The target is single-stranded DNA-binding protein from Ruegeria: MAGINKVILVGNLGRDPQINEISIGKKVCNLSLATSERWKDRASGEPRSRTLWHSIAVYREDLVRVAEQLQKGAKVYVEGKIQTRSWSDKAGEKRYRTEVVLDGFACNLFKLEREQTNKQERPAESINAGSPKSNVDDWDLTDPPF

The starting minibinder: GSPYYSVFVELMIEFLEDLLKDKDFEKYKKIIKSLIKSLKEKGYLSEKQQEYFDKLVEKFFKLAQ

Computed backbone of the complex, before any changes:
Amino acid sequence: MAGINKVILVGNLGRDPQINEISIGKKVCNLSLATSERWKDRASGEPRSRTLWHSIAVYREDLVRVAEQLQKGAKVYVEGKIQTRSWSDKAGEKRYRTEVVLDGFACNLFKLEREQTNKQERPAESINAGSPKSNVDDWDLTDPPF
Amino acid sequence: GSPYYSVFVELMIEFLEDLLKDKDFEKYKKIIKSLIKSLKEKGYLSEKQQEYFDKLVEKFFKLAQ
Repeated sequence: MAGINKVILVGNLGRDPQINEISIGKKVCNLSLATSERWKDRASGEPRSRTLWHSIAVYREDLVRVAEQLQKGAKVYVEGKIQTRSWSDKAGEKRYRTEVVLDGFACNLFKLEREQTNKQERPAESINAGSPKSNVDDWDLTDPPF
Repeated sequence: GSPYYSVFVELMIEFLEDLLKDKDFEKYKKIIKSLIKSLKEKGYLSEKQQEYFDKLVEKFFKLAQ
């Protein structure tokens, strides 16, 4: 019985793409992708968010060329499959890394544009409520209690 | 530990270390260093520390837009 292995992510890059050559003529582009969940705290009523981080490994050459041109903060659509690779390190310990892999036909990567560059700062300034909050943006936590 | 846990922590540390070099986050250096220390030493953040981390992430992506 064949299953489905499909991961679809829309999020923002946490850093610039990292390109490495794996072997002669073969490259990988690693992306660090953040996706956000938002909700309201039941007790306080405060907007909350939680970010999840995903390791993306791009192998298909045409998509590597797309990935190379991305910058930290870019919003992207990612379509690939989940894989866990393993190896033995220098000490003989078995190591594992779970990634979303973009190789083969059934994957895709592209930059999402325009809505974030549309400056809605004209009369609709009240829209800053779309983030976790403007009233918490000025907190100063130079010395957290823990 | 778990493959999912290890990668997740690595990506968080990488993000925070990049923030230490970002002038827009200069005033948050103390909290950023505290978060990095916790991740490197314990491999996790407390619930309150996670809230601070998520707020830093939101600010970063808001500025990047």

All structures and binding effects here were computed rather than measured, so they may be mistaken.

Round 1 made the substitution Asp54Glu in the binder's third helix, and binding was expected to increase over the starting design. Aspartate had rested against target Ser49 and Arg50, forming a salt bridge with Arg50 and a hydrogen bond to the Thr51 backbone. Glutamate gave up the salt bridge in this model but kept the other contacts, packed against Thr51 and added a hydrogen bond to it. The extra reach probably helped. This variant became the reference, the best design so far and the basis for further changes.

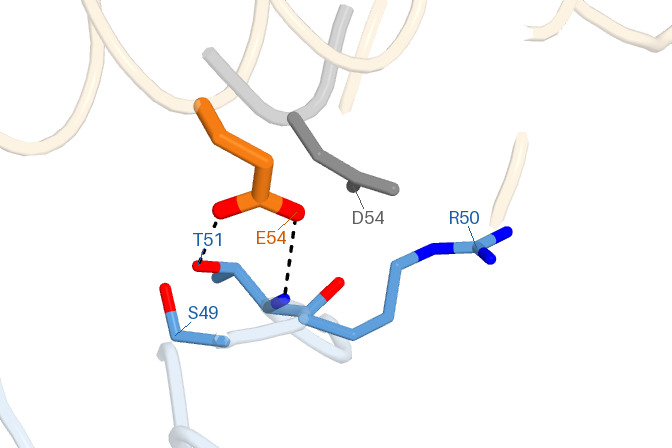
Asp54Glu beside target Ser49, Arg50 and Thr51, with the old side chain gray, the new one orange and target residues blue. Only one of the repeated predictions is pictured each time, with dashes for its possible hydrogen bonds; only those that persist from model to model count as bonds in the text.

In round 2, Pro3Asp in the binder's opening loop was predicted to leave binding as it was. Proline had only grazed target Thr84 and Thr98, and aspartate only grazed Tyr96, suggesting that this position contributed little. Binder Lys30 picked up contacts with target Thr142 and Pro144 to no net benefit, and the reference stayed.

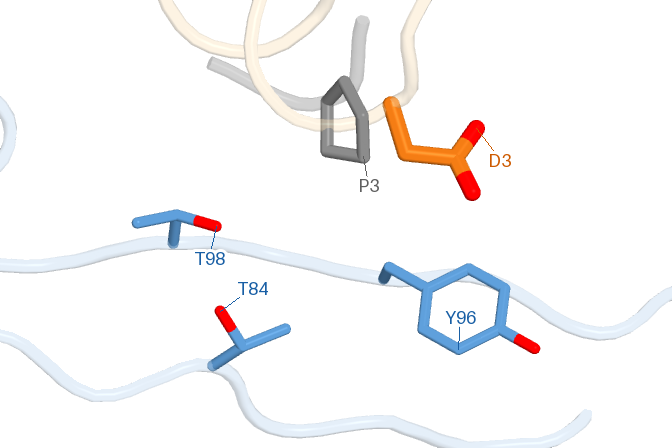
Pro3Asp with target Thr84, Tyr96 and Thr98.

Round 3 tested Phe60Asp/Ala64Gln in the third helix: a large loss in predicted affinity. Binder Phe60 had lain against target Gly14 and Lys72, while Ala64 had brushed Lys72 and Gly73. The variant could not be placed reliably on the target, so its contacts were unknown. Trading a broad ring for a small charged group was a plausible cause, but the two substitutions were not separated. Both were dropped.

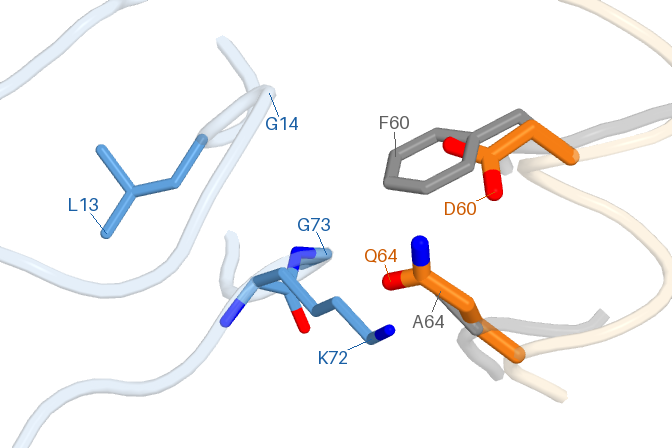
Phe60Asp/Ala64Gln laid onto the earlier design's pose, with target Leu13, Gly14, Lys72 and Gly73.

The Leu11Asn form of the binder, in round 4, was modelled to grip the target less tightly. From the first helix, leucine had nestled against target Trp53, His54 and Ser55. Asparagine still touched Trp53 and made hydrogen bonds to its backbone, Ser55 and Arg97, but no longer packed against His54 or Ser55. Polar groups must shed water to bind, so the new bonds may not have repaid the lost nonpolar contact. Leucine stayed.

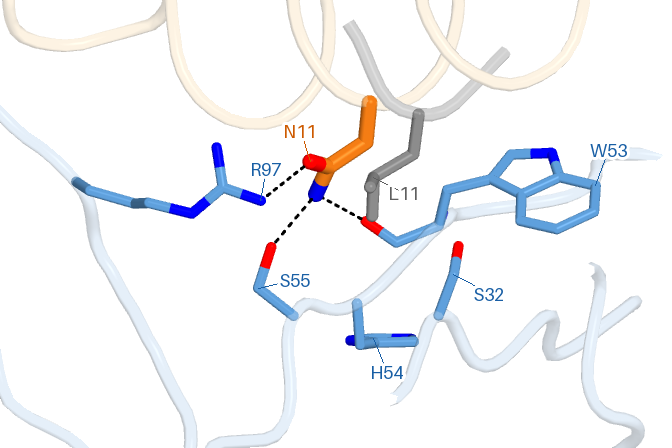
Leu11Asn among target Ser32, Trp53, His54, Ser55 and Arg97.

With Phe60Asn in round 5, binding was expected to fall far below the reference. Asparagine offered a hydrogen bond to target Lys72 in place of the ring's packing against Gly14 and Lys72. Glycine leaves its backbone exposed, making a good bed for a flat ring, and asparagine was probably too small to cover it. The substitution was discarded.

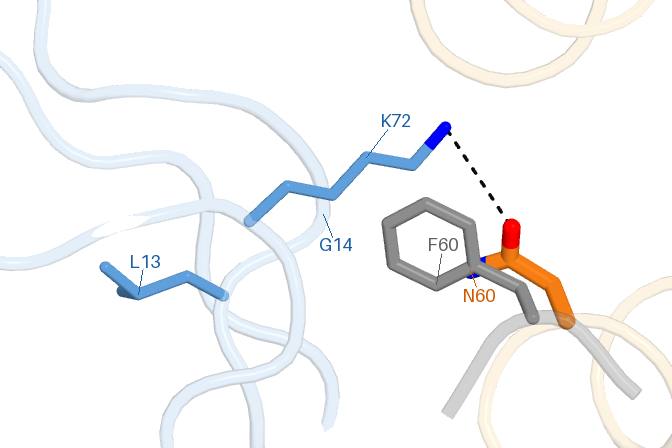
Phe60Asn near target Leu13, Gly14 and Lys72.

Round 6 put Glu14Leu/Phe61Ile into the first and third helices, which strengthened predicted binding. At binder position 14, a salt bridge with target Arg15 gave way to packing against the same residue, whose side chain has a sizeable nonpolar stretch. Binder Phe61 had spread across target Asn12, Leu13, Gly14, Ala34 and Gly73, whereas isoleucine met only Asn12. Meanwhile, binder Phe60 and Ala64 settled against target Gly73, and binder Asp22 formed a salt bridge with target Lys72. A smaller residue at 61 may have let its neighbours approach, though neither substitution could be credited alone. Both were carried forward.

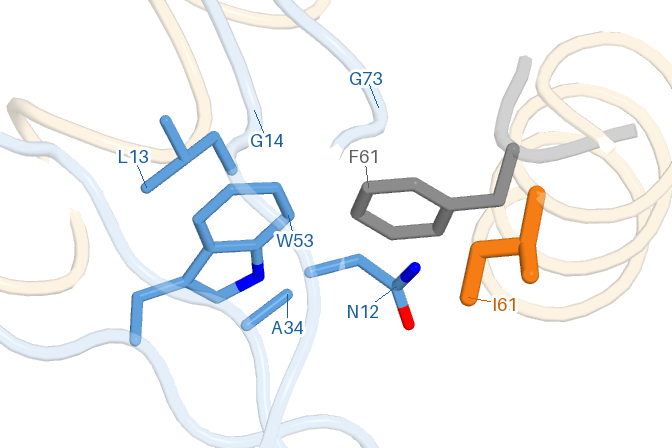
Phe61Ile with target Asn12, Leu13, Gly14, Ala34, Trp53 and Gly73.

Round 7 tried Phe8Ile/Met12Gln in the first helix: a gain in computed affinity. Both original residues had leaned on target Trp53. Glutamine at 12 continued to do so, while isoleucine at 8 hardly reached it. These contacts did not explain the improvement. The pair joined the reference.

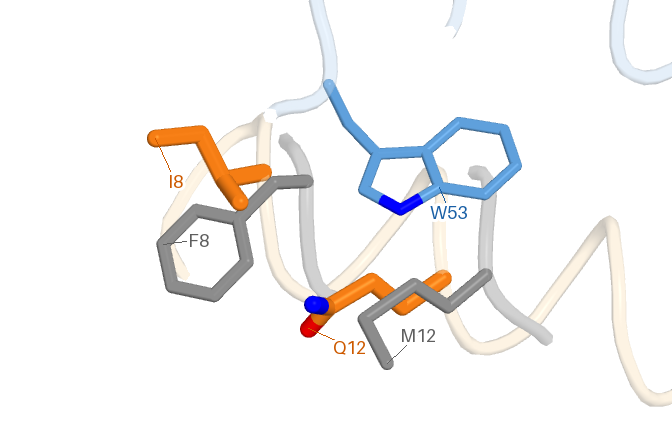
Phe8Ile/Met12Gln around target Trp53.

In round 8, the Ile8Gln/Lys59Leu form was predicted to hold the target more tightly. Where isoleucine had made only glancing contact, glutamine lay against target Trp53 and hydrogen-bonded to its backbone. In the third helix, leucine at 59 lost lysine's salt bridge with target Asp137 and found no lasting partner. Binder Tyr28 also lost its hydrogen bond to Asp137, while binder Asp18 gained packing against target Arg15. The new backbone bond was an appealing explanation, but it was not tested alone. Both substitutions were kept.

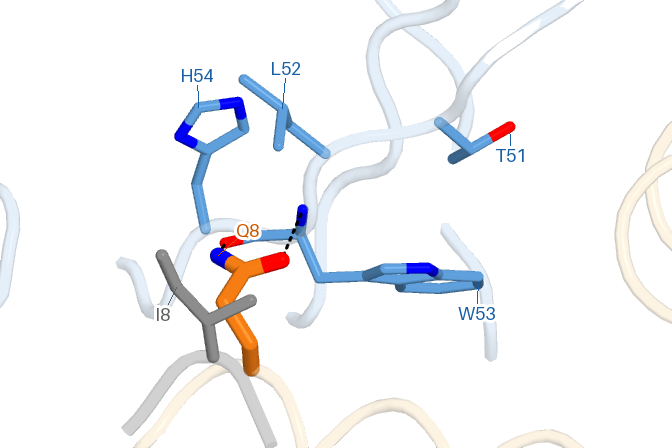
Ile8Gln alongside target Thr51, Leu52, Trp53 and His54.

Once Ser38Gln/Lys55Ala was introduced in round 9, binding was expected to stay level with the reference. Binder Ser38, in the second helix, had skimmed target Phe146, and Lys55, in the third, had rested on target Trp139. Neither replacement kept a steady contact. The binder shifted and its Ile31 met target Phe146, perhaps offsetting the losses. The reference was unchanged.

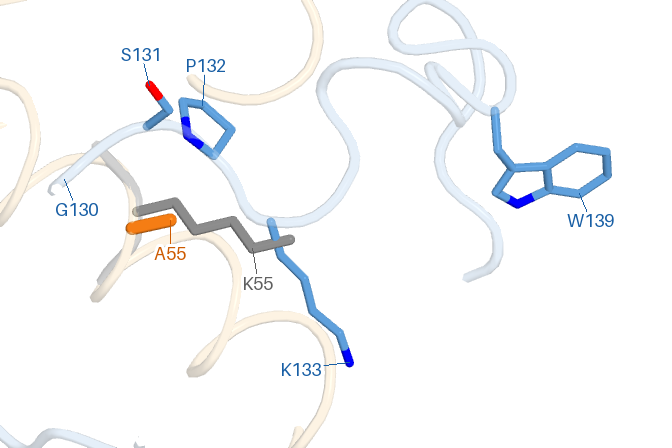
Lys55Ala with target Gly130, Ser131, Pro132, Lys133 and Trp139.

Round 10's Phe60His left predicted binding where it stood. Like phenylalanine, histidine covered target Gly14, Lys72 and Gly73, and it added a hydrogen bond to the Leu13 backbone. Set beside the asparagine result, this suggested that the site accepted polarity as long as it came on a flat ring. With no gain to show, histidine was not adopted.

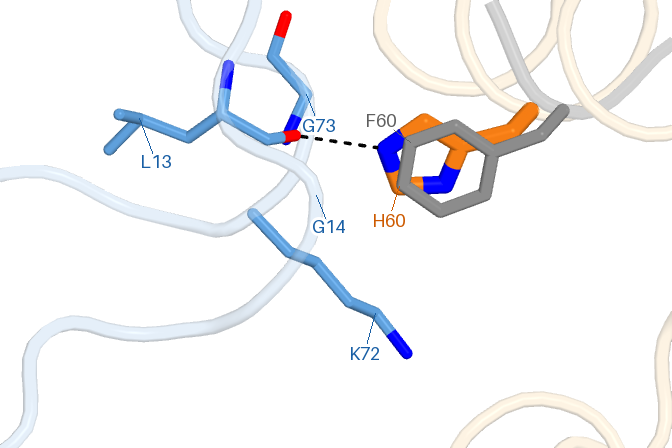
Phe60His beside target Leu13, Gly14, Lys72 and Gly73.

Round 11 assessed Leu14Met in the first helix: no change in predicted affinity. Methionine lay against target Arg15 as leucine had, so the two nonpolar side chains seemed interchangeable here. A new contact between binder Tyr28 and target Val136 brought no evident advantage, and leucine remained.

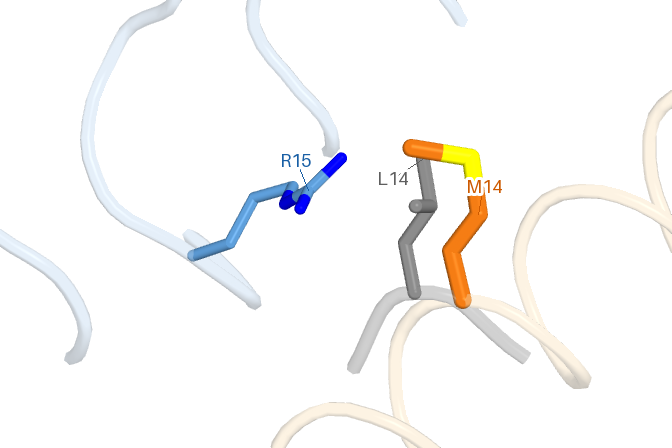
Leu14Met next to target Arg15.

The Leu11Val/Ala64Gln form in round 12 was modelled to grip the target far less tightly. Valine retained leucine's contact with target Trp53 but lost His54 and Ser55, while glutamine at 64 touched target Gly73 as alanine had. Shortening position 11 echoed round 4, which made it a likely contributor. However, Ala64Gln had now appeared in two heavily weakened variants and could not be cleared. Neither substitution was kept.

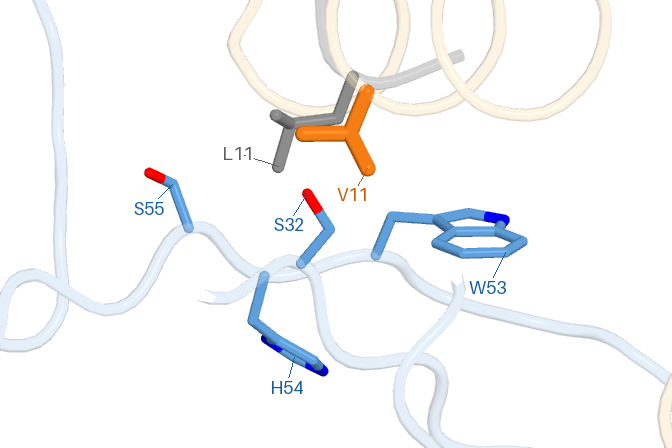
Leu11Val among target Ser32, Trp53, His54 and Ser55.

With Phe53Leu/Phe60Glu in the third helix, round 13 was expected to reduce binding relative to the reference. Binder Phe53 had pressed against target Trp53, and leucine there made no sustained contact. Glutamate at 60 held on to target Lys72 but not Gly14 or Gly73. The binder moved and found other contacts, including a salt bridge from its Glu47 to target Arg48, but these apparently did not make up for removing both rings. The pair was set aside.

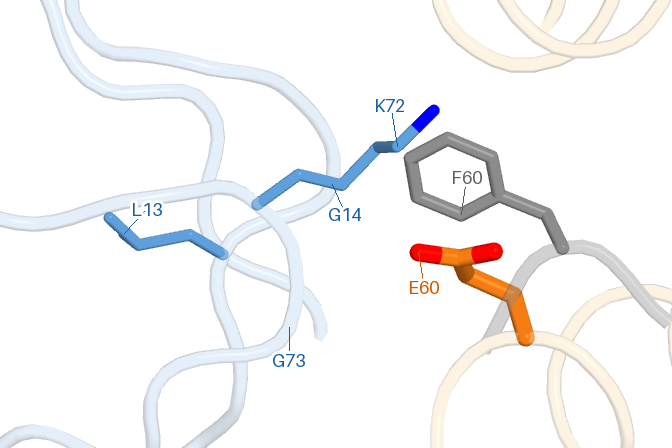
Phe60Glu near target Leu13, Gly14, Lys72 and Gly73.

In round 14, Gln8Pro/Tyr52Trp made no real difference to computed binding. Proline lost glutamine's hydrogen bond to the target Trp53 backbone and most of its contact with that residue. In the third helix, tryptophan settled on target Trp139, where tyrosine had merely brushed Asp140 and Leu141. The binder also shifted, and its Asp18 stopped packing against target Arg15. Gains and losses may have cancelled, and the reference stood.

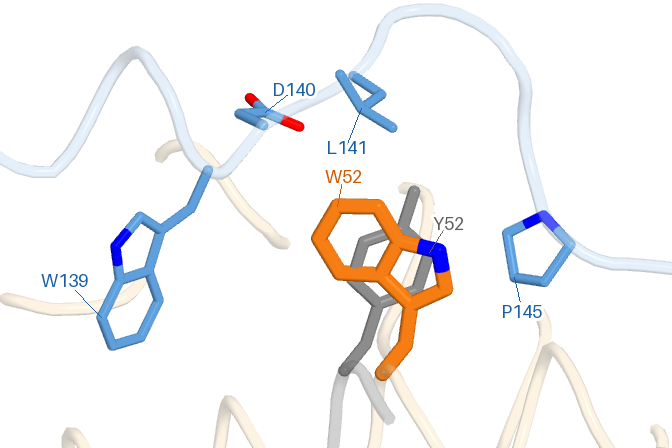
Tyr52Trp with target Trp139, Asp140, Leu141 and Pro145.

Round 15 examined Lys55Gln/Phe60Tyr: no change in modelled affinity. Glutamine kept lysine's contact with target Trp139 and added a hydrogen bond to it. Tyrosine still covered target Gly14 and Gly73, exchanged Lys72 for Leu13, and hydrogen-bonded to the backbones of Leu13, Gly14 and Gly73. This fitted a preference for a ring at binder position 60, and again extra hydrogen bonds brought no net gain. Neither substitution was carried forward.

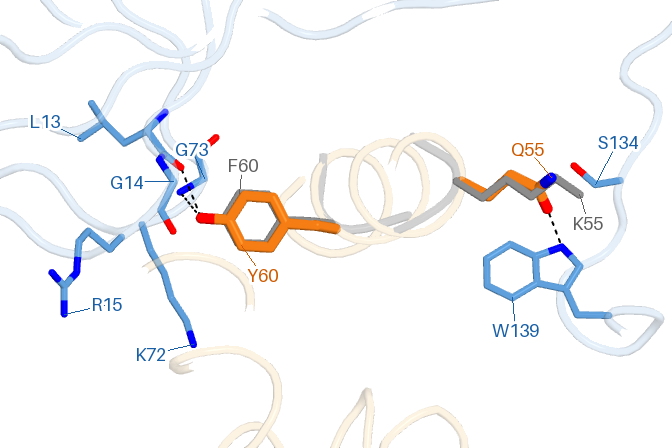
Lys55Gln/Phe60Tyr with target residues including Leu13, Gly14, Lys72, Gly73 and Trp139.

The Gln49Ser/Glu54Lys form, altered in the third helix in round 16, was predicted to hold the target less tightly. In the reference, binder Glu54 lay along target Ser49, Arg50 and Thr51, hydrogen-bonded to Thr51 and by now also formed a salt bridge with Arg50. Lysine managed only a hydrogen bond to Ser49. Serine at binder position 49 loosened the contact with target Pro145, and as the binder shifted, its Gln50 left target Arg50. A positive charge beside an arginine was probably unfavorable, although the effect was not isolated. Both substitutions were rejected.

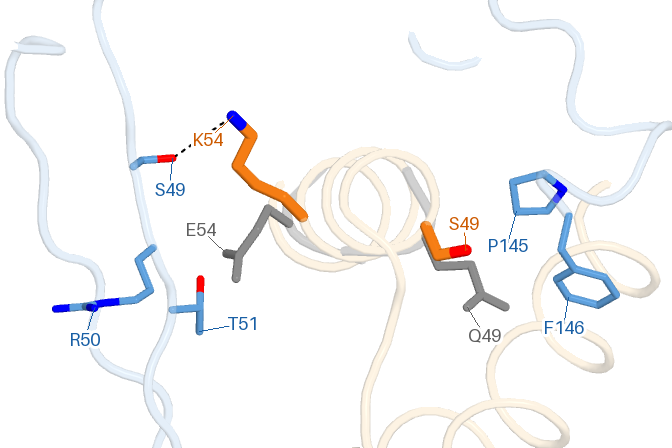
Gln49Ser/Glu54Lys with target Ser49, Arg50, Thr51, Pro145 and Phe146.

After Leu14Glu/Tyr28Glu in round 17, binding was expected to match the reference. Glutamate at 14 swapped packing against target Arg15 for the original salt bridge. In a binder loop, Tyr28 had scarcely reached target Trp139, while its replacement paired with Arg122 and touched Ile127 in a shifted pose. Either position 14 accepted both ways of meeting Arg15, or the substitutions offset each other. The reference was retained.

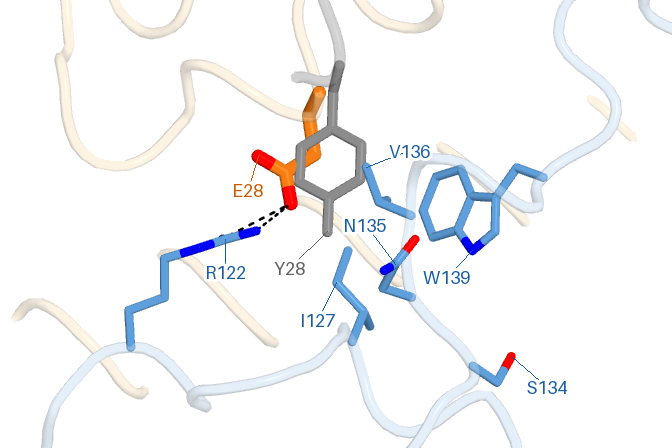
Tyr28Glu with target residues including Arg122, Ile127 and Trp139.

The best design overall came from round 8. It carried Phe8Gln/Met12Gln/Glu14Leu/Asp54Glu/Lys59Leu/Phe61Ile, had a confidently modelled interface, and was predicted to bind far better than the starting minibinder.

Its sequence: GSPYYSVQVELQILFLEDLLKDKDFEKYKKIIKSLIKSLKEKGYLSEKQQEYFEKLVELFIKLAQ

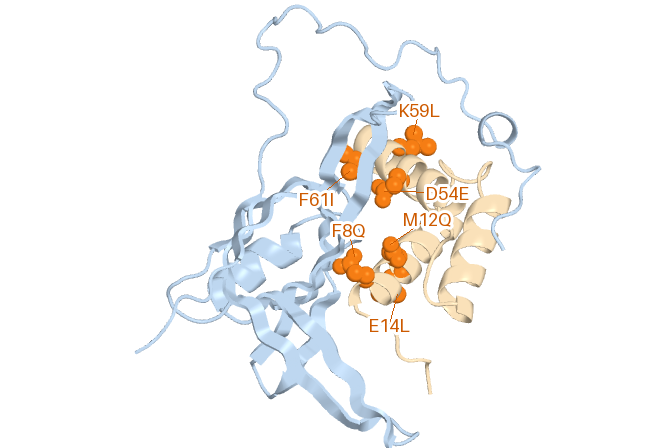
The whole final complex, with the target pale blue, the binder pale orange and side chains that differ from the start as orange spheres.

Taken together, the predictions favored a binder that surrounded target Trp53, here with binder Gln8, Leu11, Gln12, Phe15 and Phe53. Position 11 did best with leucine, a nonpolar side chain long enough to reach target His54 and Ser55 too. Glutamine suited positions 8 and 12, although each arrived with another substitution. At binder position 54, the predictions favored glutamate, whose length and negative charge matched target Ser49, Arg50 and Thr51.

Over target Gly14, Lys72 and Gly73, they favored an aromatic ring at binder position 60, with histidine and, in a paired change, tyrosine doing as well as phenylalanine. The best design had isoleucine and alanine nearby at 61 and 64. Its acidic Glu10, Asp18 and Asp22 paired with target Arg97, Arg15 and Lys72 respectively, though these were never varied. Position 14 appeared to tolerate leucine, methionine or glutamate, and added contacts with the target's C-terminal tail brought no clear benefit.

The predictions argued against shorter side chains at 11, non-aromatic polar or acidic ones at 60 and, less certainly, a positive charge at 54 or glutamine at 64. At both 11 and 60, they favored keeping broad packing over trading it for hydrogen bonds.